Mutational analysis of an antibody Fv designed against a Nudix hydrolase domain-containing protein

The target is a Nudix hydrolase domain-containing protein from Lachnoclostridium phytofermentans.

Target sequence: MEKYKIVVKGLVKNEGKYAIVQRWYDDRIQDPYRWGFVDGQIEFGESPDKAVVRLIREQLGIDSVMDRVLYTWTYMVGDTFYIGICYECFALQTETILSEDLQKMMWVVPKQFAKHIDNEDIIHDLRMVMEF

Starting Fv, with heavy chain (HC) and light chain (LC) each numbered sequentially: VH: DVQLQESGPSLVKPSQTLSLTCSVTGDSITSKDYSWIRKFPGNRLEYMGYVGYNGNTNYNPSLKSRISITRDTSKNQYYLDLNSVTTEDTATYYCANYHYEYWGQGTLVTVSA VL: DIVLTQSPATLSVTPGNSVSLSCRASQSIELHLHWYQQKSHESPRLLIKFALLRQSGIPSRFSGSGSGTDFTLSINSVETEDFGMYFCQQRFGGPWTFGGGTKLEIK

Predicted complex (target, then binder):
Amino acid sequence: MEKYKIVVKGLVKNEGKYAIVQRWYDDRIQDPYRWGFVDGQIEFGESPDKAVVRLIREQLGIDSVMDRVLYTWTYMVGDTFYIGICYECFALQTETILSEDLQKMMWVVPKQFAKHIDNEDIIHDLRMVMEF
Amino acid sequence: DVQLQESGPSLVKPSQTLSLTCSVTGDSITSKDYSWIRKFPGNRLEYMGYVGYNGNTNYNPSLKSRISITRDTSKNQYYLDLNSVTTEDTATYYCANYHYEYWGQGTLVTVSA
Amino acid sequence: DIVLTQSPATLSVTPGNSVSLSCRASQSIELHLHWYQQKSHESPRLLIKFALLRQSGIPSRFSGSGSGTDFTLSINSVETEDFGMYFCQQRFGGPWTFGGGTKLEIK
Repeated sequence: MEKYKIVVKGLVKNEGKYAIVQRWYDDRIQDPYRWGFVDGQIEFGESPDKAVVRLIREQLGIDSVMDRVLYTWTYMVGDTFYIGICYECFALQTETILSEDLQKMMWVVPKQFAKHIDNEDIIHDLRMVMEF
Repeated sequence: DVQLQESGPSLVKPSQTLSLTCSVTGDSITSKDYSWIRKFPGNRLEYMGYVGYNGNTNYNPSLKSRISITRDTSKNQYYLDLNSVTTEDTATYYCANYHYEYWGQGTLVTVSA
Repeated sequence: DIVLTQSPATLSVTPGNSVSLSCRASQSIELHLHWYQQKSHESPRLLIKFALLRQSGIPSRFSGSGSGTDFTLSINSVETEDFGMYFCQQRFGGPWTFGGGTKLEIK
């Protein structure tokens, strides 16, 4: 039986800056406390564009508006095929309340993405859709 | 300081192709989306279409069989081609970035025999 | 297509007074409504995005409100440079469409 999951990622923009988050993470010698973007799975029956707004509210405590799809990607985990959709969103507030699974967040310009985000796949995909 | 400027003929005969250029200065178009919009006599604005960073296009269905939007990143330019024009295509044509934060000055194109 | 109906078609105001311009959508467009100003012989200028967010460089006397189907652009204490055309635009569903405009003119 084929198994599919949908994940969404939200690049939340305010005044030319994007929210990046550092997740709670077990210590590893090489890569503690990785930086990335708000993401998560959609709920059953949920539109992905609504899901990204919900996840931004859940993780950052802010309302937002989905603007557009930036890119899609796919990957496998075991026998489950994941389809990812990355959205650009506009923040309606800038004061955040982080969910318990987040350690920190920052508002950064795209020029700063590669300094903080060490996931080469994320950086590669973003460079296809924006300059930095 | 991003600036957009439309250029092309101001007069086109019916049945010909209307071809316009949007020149972008102050920013690279490589990872950006740009749009064409027109304003008819009588102050009616119409979204025509855009071309995305990856070459994908979105066209107003009313124009889909006649419109082509392309780009040349080496010249930092966007292009509009509208085939088989009629007098109904007389309008002021604008280029703009995706969020319409920057607009060109507009160019009036008259379609007349 | 999603139809945007702007009212009134023309609005006459004495500088210093406040006005409200209406835009109504034929179906819910959530917050995907944008406002533009166009003065004679000029290109459109983005004023408000996503119904609520003032664009950088736009004076604070401009504000937007509403969601769903009913939207308002408010101008507090109209100044002489504010006269011209105002258009709303939706980006909720394709094709993107504009309202017919409201002309703001001196009384």

All structures and effects described here come from comparing computed models, and none is measured.

The first candidate is HC S31W + LC H32L. HC S31, in CDR-H1, rests against target M130, while LC H32, in CDR-L1, grazes target V65 and M66. The model reports severely impaired binding, so the starting design remains the incumbent. No reliable bound structure emerges to show which mutation is responsible.

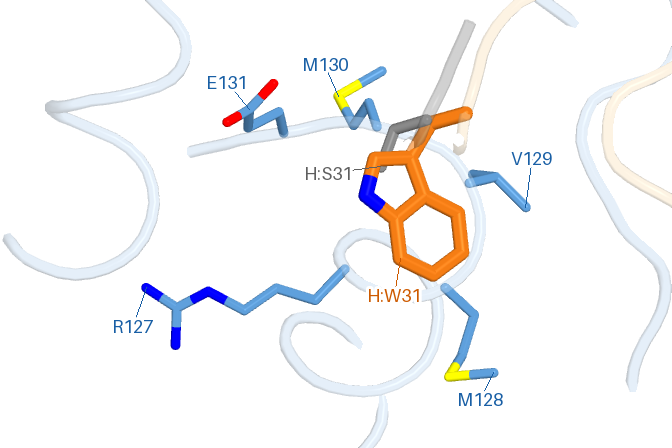
HC S31W is shown with the old side chain in gray, the new one in orange and target R127 to E131 in blue. Only one of the repeated predictions is pictured each time, with dashes for its possible hydrogen bonds; the description keeps to bonds found in a majority of the models.

The next candidate is HC Y98W + LC H32W + LC L53M. Alongside the marginal LC H32, it replaces HC Y98 (CDR-H3), which lies against target R68, and LC L53 (CDR-L2), which meets target L92. When these mutations enter the binder, predicted affinity falls sharply. The Fv cannot be placed with confidence, possibly because two tryptophans crowd the interface.

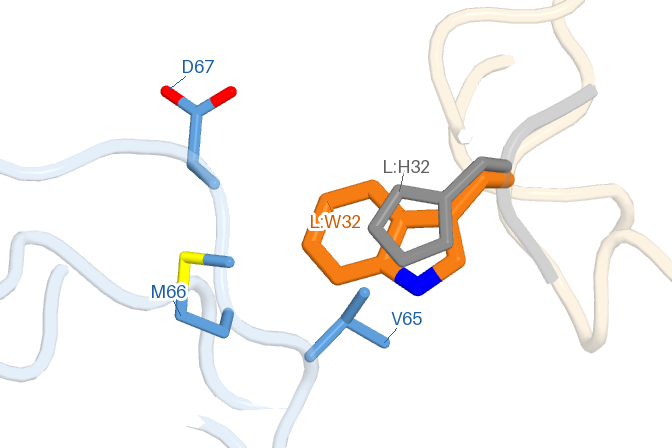
LC H32W is overlaid on the earlier pose beside target V65, M66 and D67.

HC Y98P + LC L53V puts smaller residues at the same contacts with target R68 and L92. Judged against the incumbent, its modelled hold is far looser. Its geometry is uncertain, but proline may distort CDR-H3, and valine has less reach than leucine.

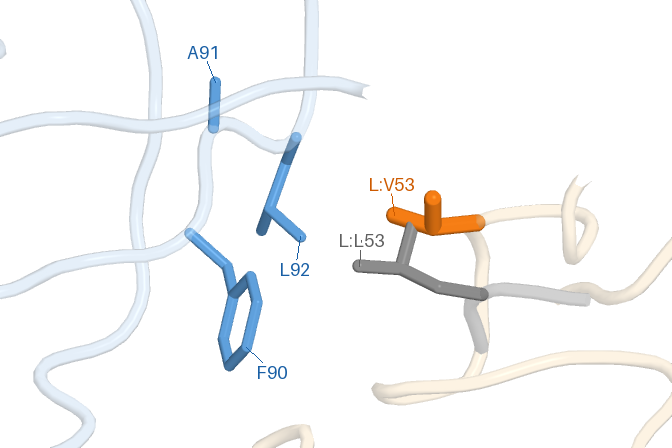
LC L53V appears with target F90, A91 and L92.

HC Y53A + HC Y98I replaces two tyrosines. HC Y53, in CDR-H2, touches target V129 and hydrogen-bonds to the target L70 backbone, while HC Y98 covers target R68. Computed affinity is greatly decreased relative to the incumbent. No dependable complex results, perhaps because aliphatic side chains supply neither the flat rings nor the hydroxyls of tyrosine.

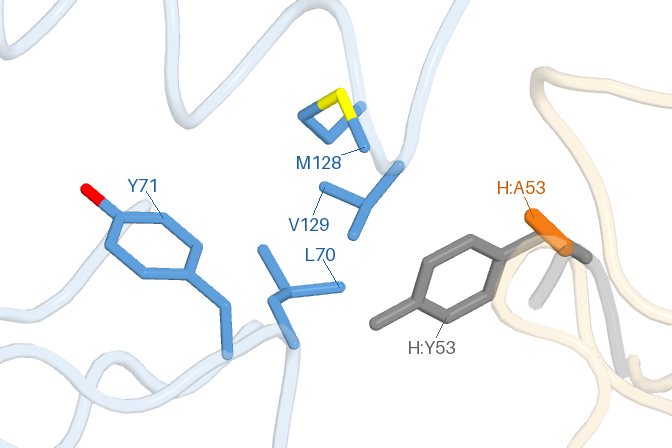
HC Y53A is drawn with target L70, Y71, M128 and V129.

HC S31R + LC L31I alters the serine beside target M130 and a CDR-L1 leucine against target V65. Following these mutations, predicted affinity decreases steeply. The binding mode is unresolved, so contacts cannot distinguish the effect of added charge from that of altered branching.

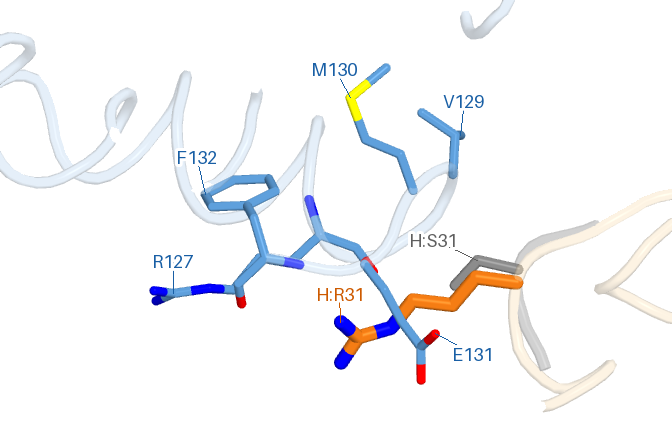
HC S31R is overlaid on the earlier pose near target R127, M130 and E131.

LC L31Y + LC L53R exchanges the leucines that touch target V65 and L92. Engineered into the incumbent, the pair greatly loosens modelled binding and yields no trustworthy placement. These nonpolar contacts may accommodate a larger, more polar ring or a charge poorly.

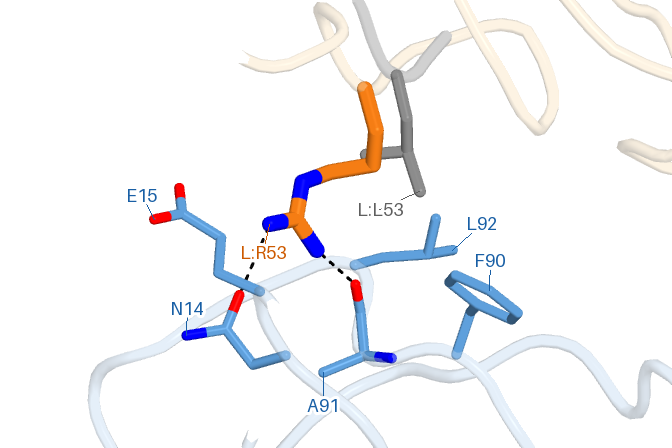
LC L53R appears with target N14, E15, F90 and L92.

HC S31R + LC F50V changes the serine at target M130 and a CDR-L2 phenylalanine spanning target V65, D67 and F90. The model reports improved binding, and this candidate becomes the incumbent. HC R31 lies along target M130 and E131 and hydrogen-bonds to the target R127 backbone. LC V50 still reaches target V65 and F90, and LC L53 gains a contact with F90 as HC H99 loses one. Arginine's reach plausibly helps, although its earlier result with LC L31I shows that the accompanying mutation matters.

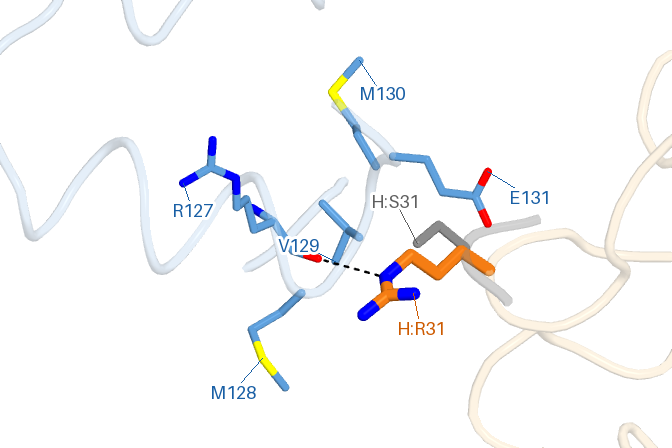
HC S31R is drawn with target R127 to E131.

HC Y98N + LC H32V replaces the ring against target R68 and the histidine skimming target V65 and M66. With both in the binder, expected affinity falls steeply. No bound arrangement is reliable, though the result again fits a need for tyrosine's broad face against R68.

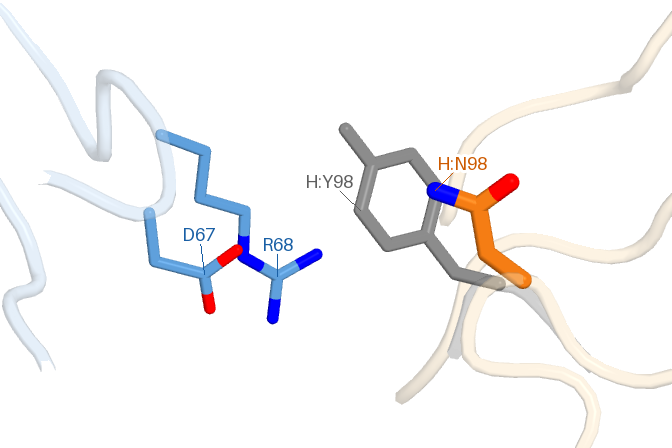
HC Y98N is overlaid on the earlier pose beside target D67 and R68.

HC R31S + LC L52Q reverts the arginine contacting target R127, M130 and E131 and changes a CDR-L2 leucine on target L92. Against the incumbent, its predicted grip is much looser. HC S31 keeps target M130 and hydrogen-bonds to the E131 backbone instead of that of R127. LC Q52 still meets target L92, but LC L53 leaves target F90. A shorter CDR-H1 side chain and a more polar CDR-L2 may both contribute.

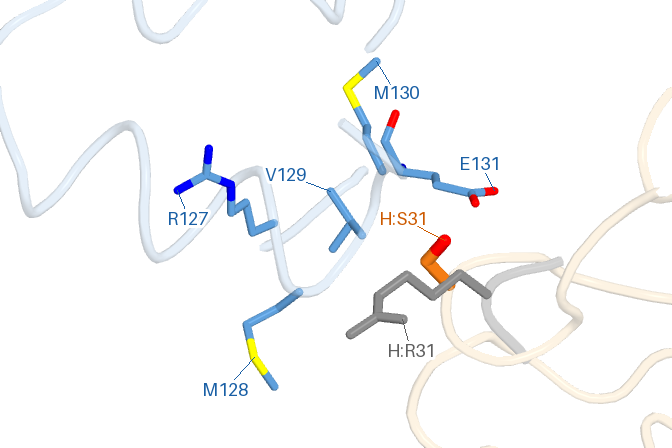
HC R31S appears with target R127 to E131.

HC G52K + LC V50F replaces a CDR-H2 glycine with no persistent target contact and the valine against target V65 and F90. Computed affinity is decreased relative to the incumbent. HC K52 finds no stable partner, and LC F50 regains target D67 while HC H99 stops packing against it. The cost could lie in that exchange or in losing glycine's flexibility.

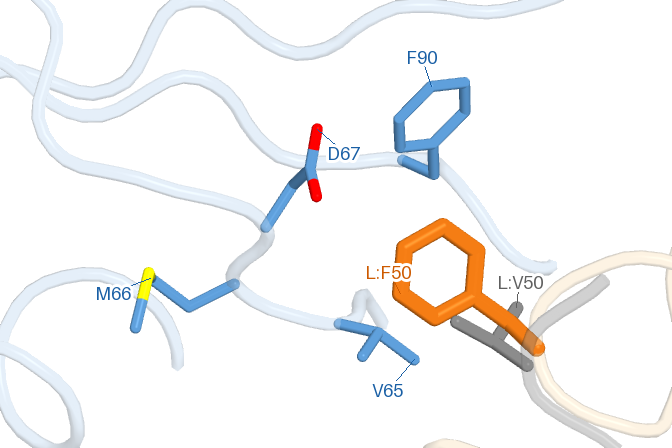
LC V50F is drawn with target V65, M66, D67 and F90.

HC R31S + HC H99R removes the arginine at target R127, M130 and E131, together with a CDR-H3 histidine hydrogen-bonded to target D67. After these changes, predicted affinity decreases greatly, and the complex is poorly defined. Arginine could in principle pair with D67, but it may be too long here or be repelled by target R68.

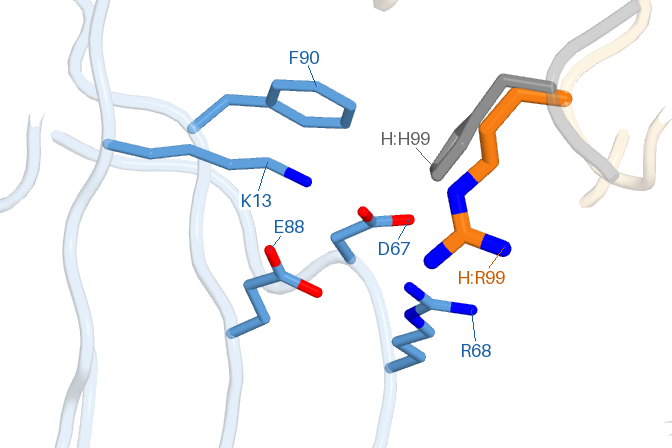
HC H99R is overlaid on the earlier pose near target D67, R68, E88 and F90.

HC Y98H + LC H32Y swaps the residue types lying against target R68 and brushing target V65 and M66. Built into the incumbent, the swap markedly loosens computed binding. LC Y32 settles on target V65 and hydrogen-bonds to the M66 backbone, but HC H98 only grazes target D67. HC D33 loses its salt bridge to target R68, and HC Y53 leaves target V129. HC R31 trades its backbone hydrogen bond for a salt bridge to target E131. The losses around R68 probably outweigh the gains.

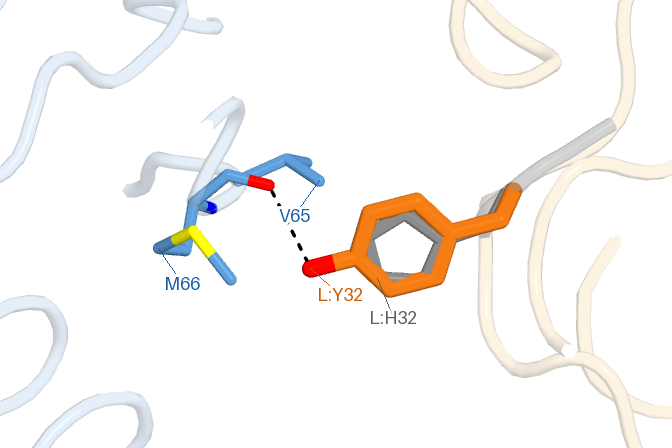
LC H32Y appears with target V65 and M66.

HC I29S + HC R31W + LC V50F changes a CDR-H1 isoleucine lacking stable target contact, the arginine at target R127, M130 and E131, and the valine on target V65 and F90. The model reports improved binding, making this the incumbent. HC W31 nestles among target Y18, L70, V129 and M130 and hydrogen-bonds to target E88. HC S29 meets target P110, and LC F50 recovers target D67. Nearby, HC D27 exchanges an acidic neighbour, target E131, for a salt bridge to target K111, while HC T30 and HC K32 hydrogen-bond to the target backbone.

An indole offers both nonpolar surface and a hydrogen-bond donor, which appears to suit this site. Since HC W31 fared badly with LC H32L, it may need the change at HC 29, or LC H32L may have caused that loss. No candidate separates these explanations.

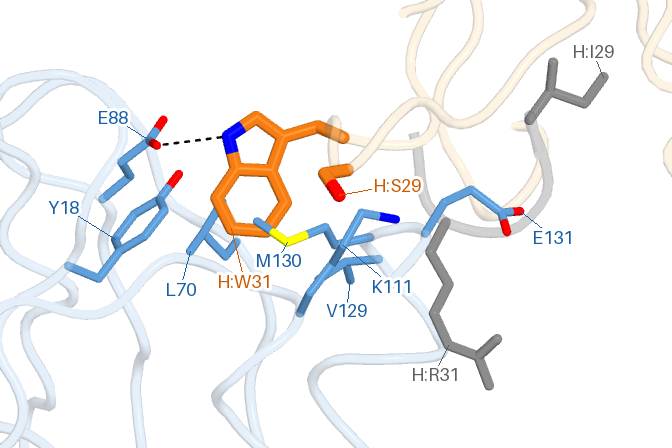
HC R31W + HC I29S is shown, with the old binder overlaid on the new pose, near target Y18, L70, E88, K111, V129 and M130.

LC E30D + LC R54Y shortens a CDR-L1 glutamate salt-bridged to target K50 and replaces a CDR-L2 arginine with no lasting target contact. When the pair is introduced, predicted affinity falls, and the incumbent stands. Neither new residue engages the target steadily, although LC H32 now rests on target V65. Aspartate is probably too short to sustain the salt bridge, but an indirect effect of LC R54Y remains possible.

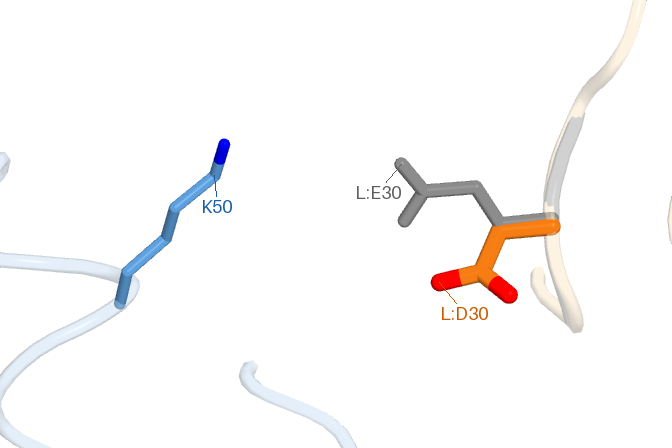
LC E30D is drawn with target K50.

HC Y98L + LC L53F changes the tyrosine on target R68 and the leucine against target F90 and L92. Compared with the incumbent, its modelled hold is far looser. No credible complex is obtained, but leucine may cover R68 inadequately, and phenylalanine may overfill the other site.

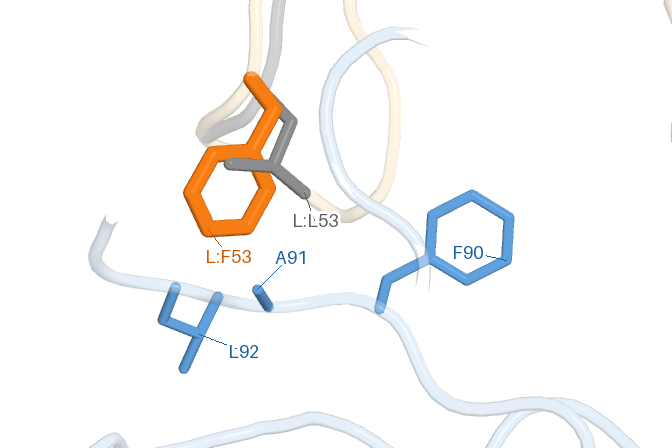
LC L53F is overlaid on the earlier pose beside target F90, A91 and L92.

HC S29Q + LC K49M replaces the serine at target P110 and a framework lysine against target F90. Computed affinity is increased relative to the incumbent, and both mutations are retained. HC Q29 touches target P110 and K111 and hydrogen-bonds to the K111 backbone, while HC D27 adds packing against that lysine. LC M49 keeps the contact with target F90. Glutamine's longer reach and an uncharged side chain beside the aromatic ring may each help.

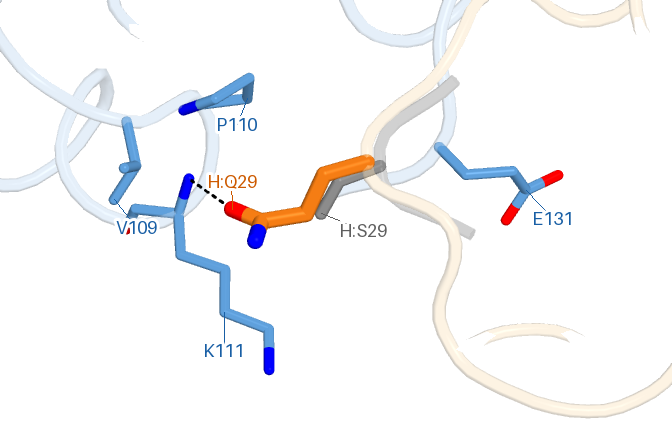
HC S29Q appears with target V109, P110, K111 and E131.

This candidate is the best overall and is predicted to bind far better than the starting design, from which it differs by HC I29Q + HC S31W + LC K49M.

Final sequence: VH: DVQLQESGPSLVKPSQTLSLTCSVTGDSQTWKDYSWIRKFPGNRLEYMGYVGYNGNTNYNPSLKSRISITRDTSKNQYYLDLNSVTTEDTATYYCANYHYEYWGQGTLVTVSA VL: DIVLTQSPATLSVTPGNSVSLSCRASQSIELHLHWYQQKSHESPRLLIMFALLRQSGIPSRFSGSGSGTDFTLSINSVETEDFGMYFCQQRFGGPWTFGGGTKLEIK

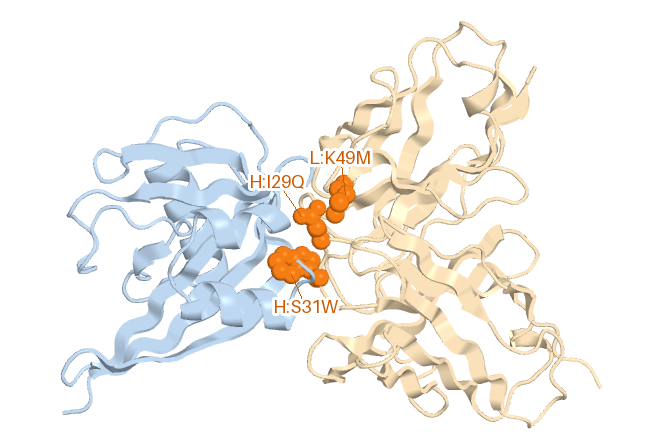
The final complex shows the target in pale blue, the binder in pale orange and side chains that differ from the start as orange spheres.

Against this target, the predictions favor an extensively engaged CDR-H1. Tryptophan at HC 31 covers target L11, Y18, L70, V129 and M130 and hydrogen-bonds to E88. It is accompanied by glutamine at HC 29 and an acid at HC 27, both facing target K111, and by backbone hydrogen bonds from HC T30 and HC K32. The target's other charged residues are met by HC D33 and HC Y98 at R68, HC H99 at D67 and E88, and HC E101 at K13. Over target V65, F90 and L92, the models favor nonpolar side chains: methionine at LC 49, phenylalanine or valine at LC 50, and leucine at LC 53.

The predictions disfavor every candidate that replaces HC Y98, LC H32 or LC L53. On thinner evidence, they also argue against changing HC Y53, HC H99, LC L31 or LC L52, or shortening LC E30. Because every candidate carries several mutations, these preferences apply to combinations and do not establish any single residue's contribution.